The target is a Glyoxalase/Bleomycin resistance-like N-terminal domain-containing protein from Pseudomonadota.

Target sequence: MTRMIFVNMPVTDLGASMAFYQALGFENNPTFTDETAACMVWSETISVMLLTHDKWRTFTSRPIPPATPVR

Starting nanobody, numbered sequentially along its chain: QVQLQESGGGLVQAGGSLRLSCAASGRTDSIIAMGWFRQAPGKEREFVAAILWPNGSTYDADSVKGRFAISRDNAKNTVYLQMNSLKPEDTAVYYCAALVRMSAKAGPEQFDYWGQGTQVTVSS

Here is the predicted structure of the unmutated complex.
């Protein structure tokens, strides 16, 4: 089974954060990207979801650490 | 392997509603997103809607925004497409798709598994 790292991260400026991750070598997945969230892909098994603060607030009543699939 | 089975297609009058279902079986623990595409005769398969497993976010094509809604039943590994305010141009074969590996691709090439499709026909 392939291990997956999928990290949700709140950001202040979605466009600036997208540009930062693109400069590091991440690529945007346009299907899972809109005005509130951007999916930034490093590999088939490593992705970061950049989220506006409003979008982040919809997911949980308390902070959750980034999830990592178990090997 | 993941197997996908669509249901709920049919004939409906313009302005009407229809709900499609897609049940996933097999290695469903590897699914990271599920969605719907559609293909009208003579046209390319186009994205309709998707739901992402890690955060539950939904994504819709502009052509269906406000009219279609994708949702998920976590207990049954099933996704639904609620289609309201249907138009004749929504007539197509609707395909369920599942993604088990993330990529930067767009369109149907990014999805790994597909159902056989269900026909939706919207009459005037």
């Amino acid at each position: 089974m392939t291990r997956m790292i999928f990290v949700n991260m709140p950001v202040t400026d979605l466009g600036a954060s997208m540009a930062f991750y693109q400069a590091l070598g991440f690529e945007n997945n346009p299907t899972f990207t809109d005005e509130t969230a951007a999916c930034m892909v490093w590999s088939e098994t490593i992705s970061v979801m950049l989220l506006t603060h409003d979008k982040w607030r919809t997911f949980t009543s308390r902070p959750i650490p980034p999830a990592t699939p178990v090997r | 392997q993941v197997q996908l089975q669509e249901s709920g297609g049919g004939l409906v009058q313009a302005g009407g509603s229809l709900r499609l279902s897609c049940a996933a079986s097999g290695r469903t623990d590897s699914i990271i997103a599920m969605g719907w595409f559609r293909q009208a005769p003579g046209k390319e398969r186009e994205f309709v809607a998707a739901i992402l497993w890690p955060n539950g976010s939904t994504y819709d094509a502009d052509s269906v925004k406000g009219r279609f809604a994708i949702s998920r039943d976590n207990a049954k590994n099933t996704v639904y497409l609620q289609m309201n305010s249907l138009k004749p141009e929504d007539t197509a074969v609707y395909y369920c798709a599942a993604l088990v590996r993330m990529s930067a691709k767009a369109g149907p090439e990014q999805f790994d598994y597909w159902g056989q499709g269900t026909q939706v026909t919207v009459s005037s």

All structures and all changes in binding described here are computed rather than measured.

The A50I/L99I variant is predicted to bind the target less tightly than the starting nanobody, which remains the working design. Binder residues A50 in CDR2 and L99 in CDR3 both rest against target F32. The variant cannot be placed reliably on the target, so crowding of F32 by the β-branched isoleucines is only a possible explanation.

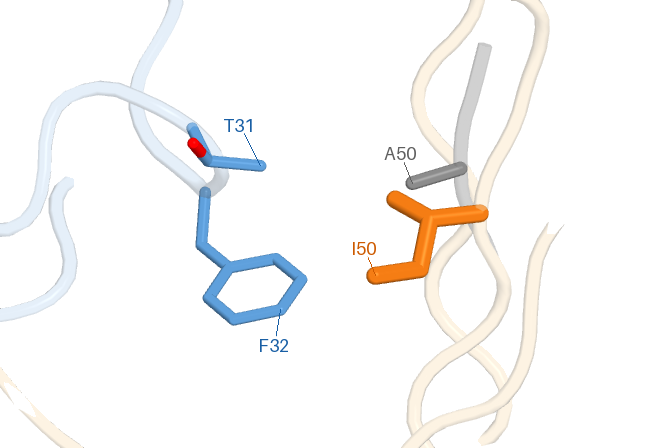
A50I beside target T31 and F32, with the old side chain in gray, the new one in orange and target residues in blue. Each close-up shows one of several predicted models, with close polar atoms joined by dashes; the description keeps to bonds found in a majority of the models.

The predicted effect of I32V/Y59T is stronger binding, and this variant becomes the working design. In CDR1, binder V32 keeps the contact with target M4. In CDR2, Y59 lies across target F32, T33 and D34, whereas the smaller T59 retains F32 and hydrogen bonds to the backbone of target T31. Binder L52 and N55 also gain packing against target M49 and N8, respectively, while M102 leaves F32. The new hydrogen bond may help seat CDR2, although neither edit is tested alone.

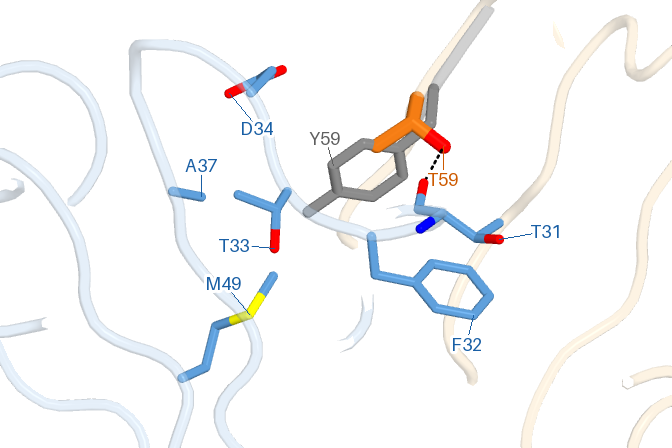
Y59T with target T31, F32, T33 and D34.

With L52H, the binder is expected to bind much less strongly, so L52 stays. This CDR2 leucine sits against target F32 and M49, and the histidine variant has no dependable bound model. A polar imidazole probably suits these nonpolar neighbours poorly.

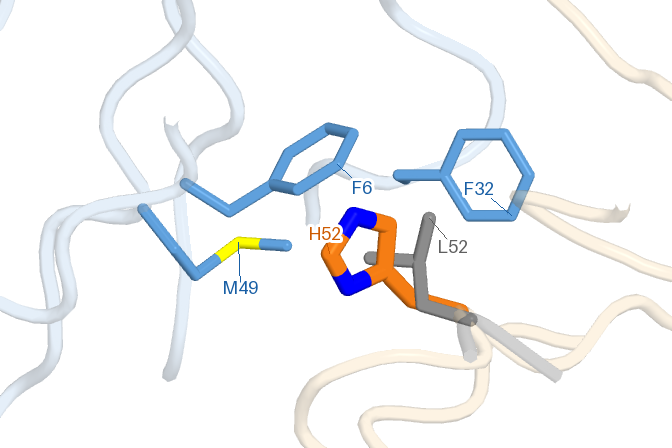
L52H with target F6, F32 and M49.

Modelled target engagement falls sharply with T59H/F111L, and neither edit is kept. The first removes the threonine that bonds to the target T31 backbone and touches F32. The second shrinks a CDR3 residue that only grazes F32 but might support the loop itself. The variant's placement is too uncertain to show which loss matters.

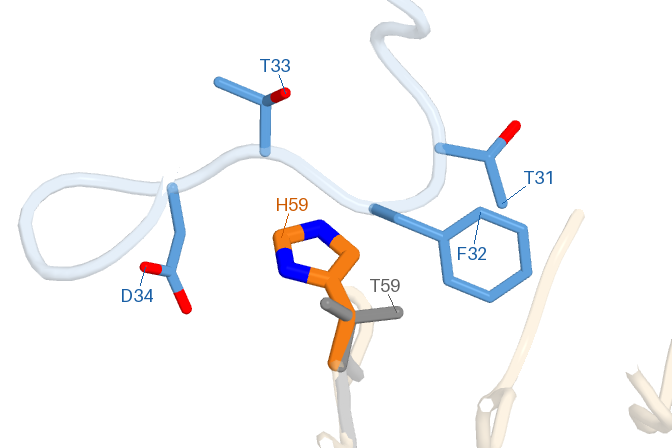
T59H, superimposed on the earlier design's pose, with target T31, F32, T33 and D34.

Predicted affinity after L52M/A106Y is reduced, and the pair is dropped. Binder M52 keeps target F32 but exchanges M49 for F6, and binder M102 regains F32. In CDR3, Y106 touches target P30 just as the alanine does. The flexible methionine may fit less snugly than leucine, or the tyrosine may add bulk without benefit.

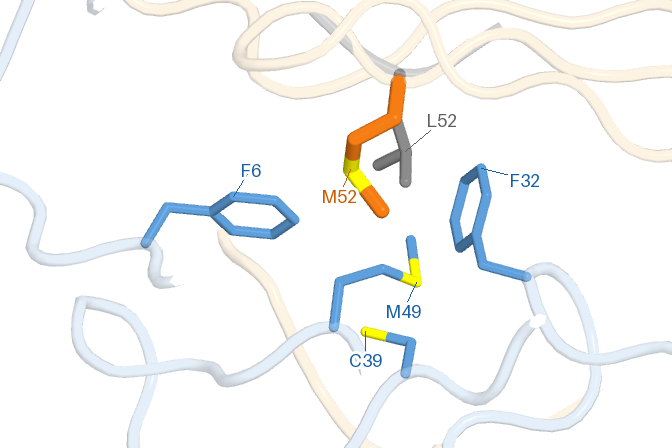
L52M with target F6, F32, C39 and M49.

The S103G/G107V variant is computed to bind less tightly than the working design and is set aside. Within CDR3, G103 preserves the backbone hydrogen bond to target N29, and V107 turns a marginal contact with target T31 into packing. Binder L52 also reaches target F6. These contacts do not explain the decline, though removing one glycine and adding another could alter the loop's preferred shape.

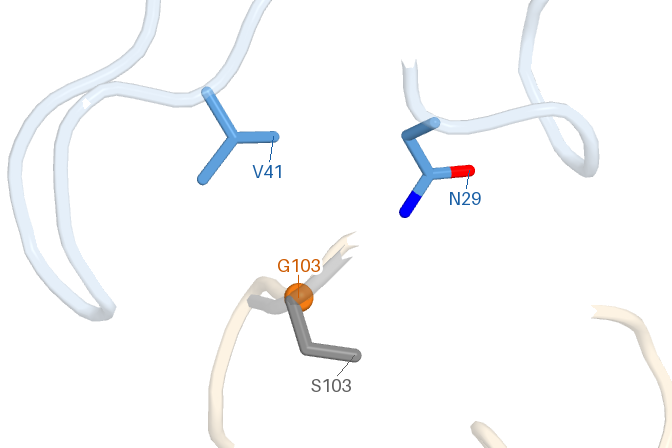
S103G with target N29 and V41.

The expected effect of M102L/Q110D is weaker binding, so both CDR3 residues stay as they are. In the working design, M102 lies against target C39 and V41, and Q110 hydrogen bonds to target N29 and T31. The shorter replacements may fail to reach these partners, but no trustworthy bound arrangement emerges to confirm this.

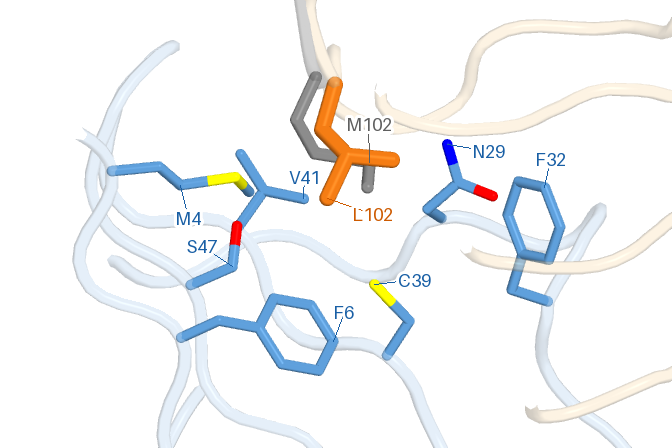
M102L with nearby target residues, including M4, F32, C39 and V41.

If the binder carries S57D/R101I, it is predicted to bind far less strongly, and the edits are discarded. S57 in CDR2 only brushes target M49 and K55, while R101 in CDR3 packs against target E44 and forms a salt bridge with it. Isoleucine cannot make that bridge, and aspartate may be unfavorable beside M49. The variant's position on the target is unresolved, so both explanations are tentative.

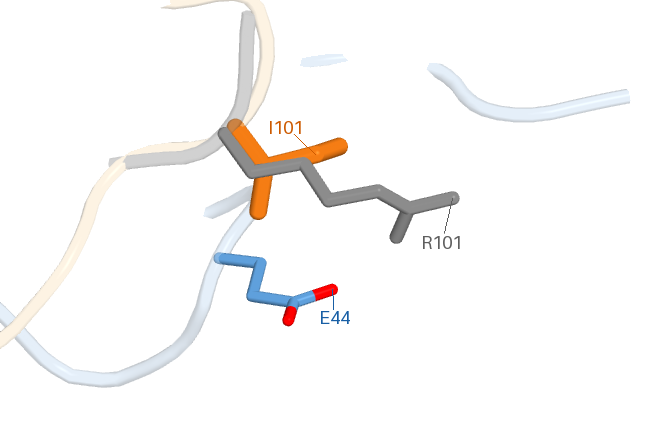
R101I, superimposed on the earlier design's pose, with target E44.

Computed engagement is greatly reduced by I51L/L52H, leaving the working design unchanged. Binder I51 in CDR2 has little contact with target F32, whereas L52 sits against both F32 and M49. The variant yields no reliable complex. The result resembles that of L52H alone, suggesting that the histidine is enough to cause the loss and that I51L does not rescue it.

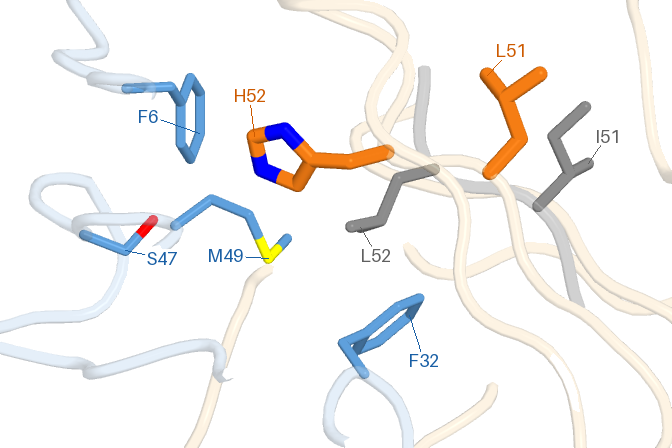
I51L/L52H with target F6, F32, S47 and M49.

Predicted affinity after S57F is greatly improved, and the edit joins the working design. Where serine only skims target M49 and K55, the phenylalanine packs among target F32, D34, A37, M49, K55 and F59. Binder T59 also gains packing against target T31. The ring appears to fill a largely hydrophobic pocket beside CDR2 that serine leaves open.

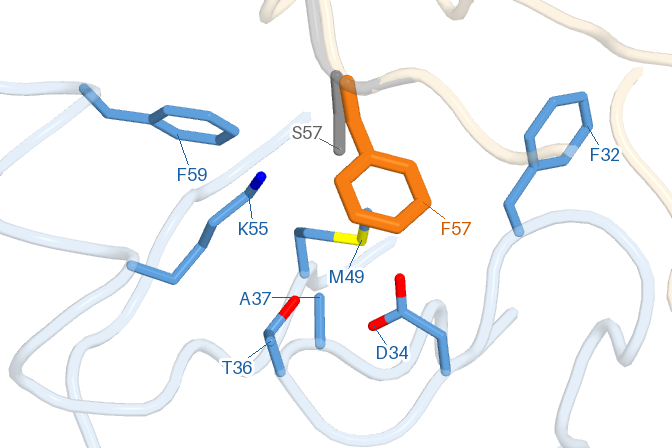
S57F with target F32, D34, A37, M49, K55 and F59.

The A50D/I51L variant is modelled as binding far less tightly than the working design and is not retained. In CDR2, D50 still lies against target F32, while L51 makes no consistent target contact. Binder F47, in the framework, loses its packing against target T31, and T59 loses packing against T31 and F32. New contacts from binder L99, M102 and Q110 to the same patch do not compensate. Burying a carboxylate against the F32 ring is a plausible cause.

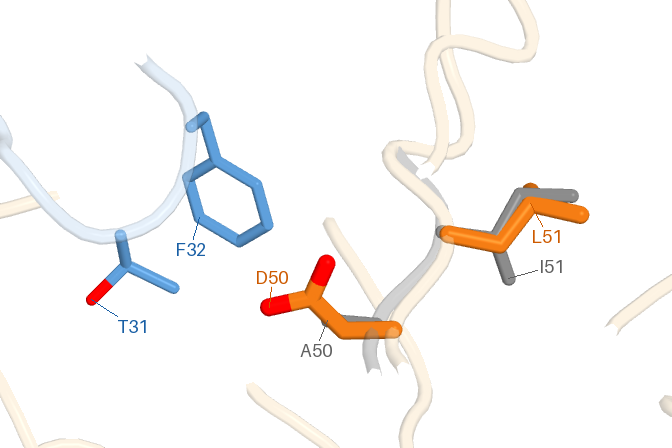
A50D/I51L with target T31 and F32.

The predicted effect of A104S is that binding stays about the same, and the working design keeps A104. This CDR3 position touches target E27 with either side chain. Serine adds a hydrogen bond to E27, while binder M102 loses a contact with target M4. The new bond may gain little because it replaces bonds to water.

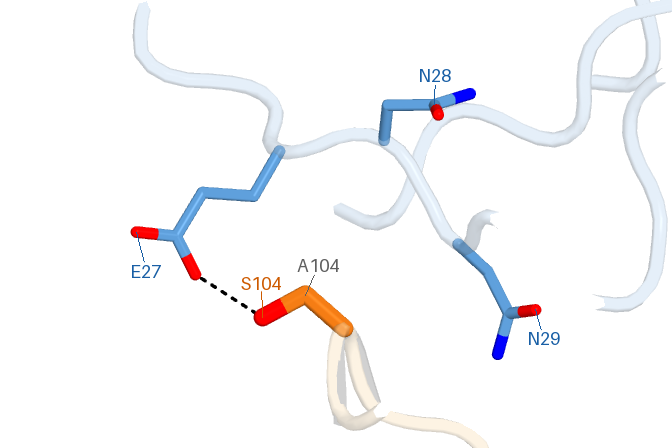
A104S with target E27, N28 and N29.

Edited to carry L52F/S103T, the binder is expected to bind less strongly, and neither edit is adopted. Binder F52 meets target F6, F32 and M49, as L52 now does, and T103 keeps the backbone hydrogen bond to target N29. Binder T59 loses its packing against target T31. The larger ring may displace CDR2 a little, but such similar contacts leave the cause unclear.

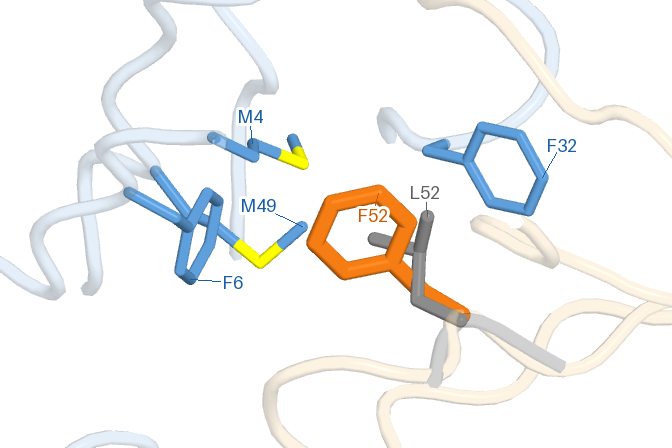
L52F with target M4, F6, F32 and M49.

Modelled engagement drops steeply with N55T/G56D, so both CDR2 edits are dropped. Binder N55 hydrogen bonds to target N8 and packs against N8 and F59, and the backbones of N55 and G56 bond to target R62. In the variant, T55 makes only glancing contact with target F6, N8 and F59, and D56 has no stable partner. Binder M102 also trades target M4 for F32. Asparagine and glycine both accommodate unusual backbone angles, so the edits may distort a turn that presents these hydrogen bonds.

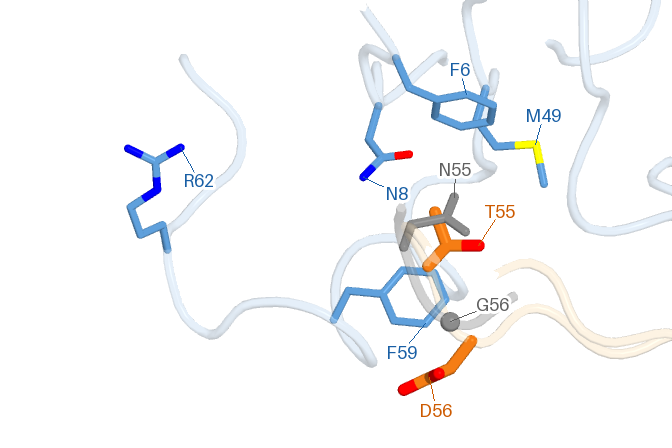
N55T/G56D with target F6, N8, F59 and R62.

Computed affinity after F57V is much reduced, and F57 is retained. Valine still reaches target M49 and F59 but gives up F32, D34, A37 and K55. Binder T59 loses packing against target T31, although M102 gains F32. Together with S57F, this suggests that hydrophobic character alone is insufficient and that the side chain must be large enough to span the pocket.

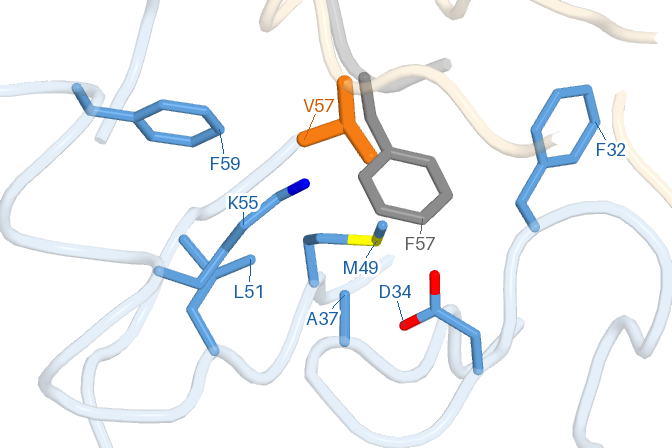
F57V with target F32, D34, A37, M49, K55 and F59.

Taken alone, Q110F is predicted to loosen binding, and it is not carried forward. The ring packs against target N29, T31 and F32 but cannot make the glutamine's hydrogen bonds to N29 and T31. Elsewhere in CDR3, M102 gains packing against target E44, and the K105 backbone bonds to N29. The decline despite these additions suggests that hydrogen bonding from position 110 is worth more than added bulk.

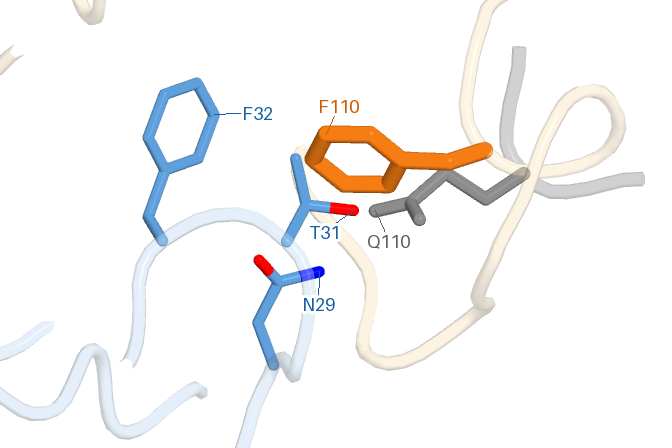
Q110F with target N29, T31 and F32.

The expected effect of S103N/Q110E is stronger binding, and both CDR3 edits enter the working design. Binder N103 keeps the backbone hydrogen bond to target N29. E110 preserves the hydrogen bonds to target N29 and T31 and adds packing against T31, while binder M102 gains packing against target E44. Glutamate has the reach of glutamine, which aspartate lacks, and its charge may strengthen those bonds. The contributions of the two edits cannot be separated.

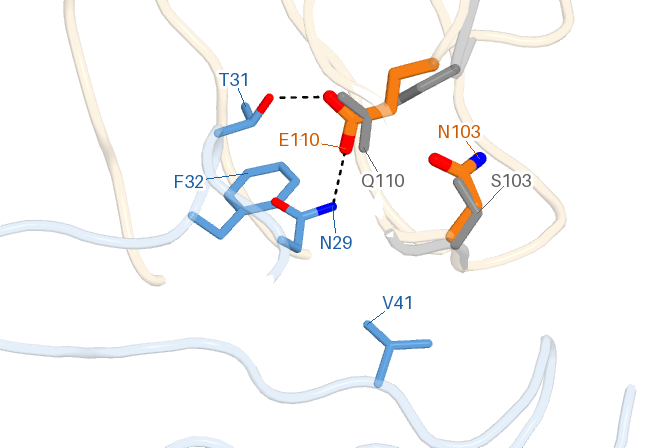
S103N/Q110E with target N29, T31, F32 and V41.

With N55I/N103S, the binder is predicted to bind far less strongly, and the variant is discarded. Binder I55 still touches target N8 and F59 but loses the packing against F6, the hydrogen bond to N8 and the backbone bond to R62. The restored S103 keeps its backbone bond to target N29, and binder M102 shifts its packing from target E44 to N29. The lost polar contacts at position 55 are the likelier cause, in line with N55T/G56D, though the reversion may contribute.

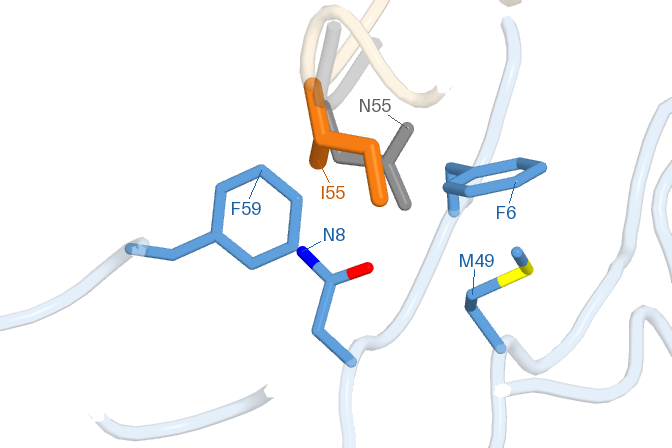
N55I with target F6, N8, M49 and F59.

The best design overall carries I32V/S57F/Y59T/S103N/Q110E. It is predicted to bind far more strongly than the starting nanobody, and its interface is modelled with confidence.

Final sequence: QVQLQESGGGLVQAGGSLRLSCAASGRTDSIVAMGWFRQAPGKEREFVAAILWPNGFTTDADSVKGRFAISRDNAKNTVYLQMNSLKPEDTAVYYCAALVRMNAKAGPEEFDYWGQGTQVTVSS

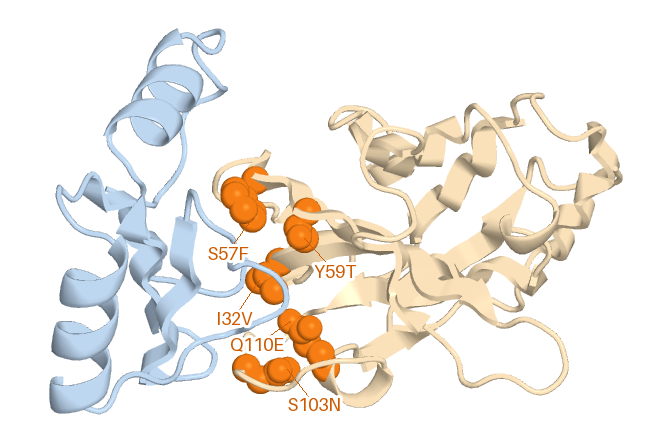
The whole final complex, with the target in pale blue, the binder in pale orange and side chains that differ from the start as orange spheres.

The predictions favor a binder whose CDR2 covers the nonpolar surface around target F6, F32, M49 and F59. The clearest preference is for a large aromatic side chain at binder position 57, where phenylalanine far outperforms serine and valine. Leucine fares best among the residues tried at 52, and the small A33 and A50 sit against target F32. Binder V32, F47, P54 and M102 extend the packing to target M4, T31, F6 and V41, respectively, although their individual contributions are not isolated.

Around this core, the predictions favor polar side chains of suitable length. These are asparagine at 55, followed by glycine, for target N8 and R62; threonine at 59 for the target T31 backbone; arginine at 101 for target E44; and glutamate or glutamine at 110 for target N29 and T31. Binder position 103 bonds to N29 through its backbone with every residue tried, and the best design has asparagine there. Most of these preferences rest on paired edits.

Single edits argue against histidine at 52, a small side chain at 57 and phenylalanine at 110, and an extra hydrogen bond from 104 brings no clear predicted benefit. Paired edits suggest, less firmly, avoiding charge or bulk at 50 and β-branched residues at 55.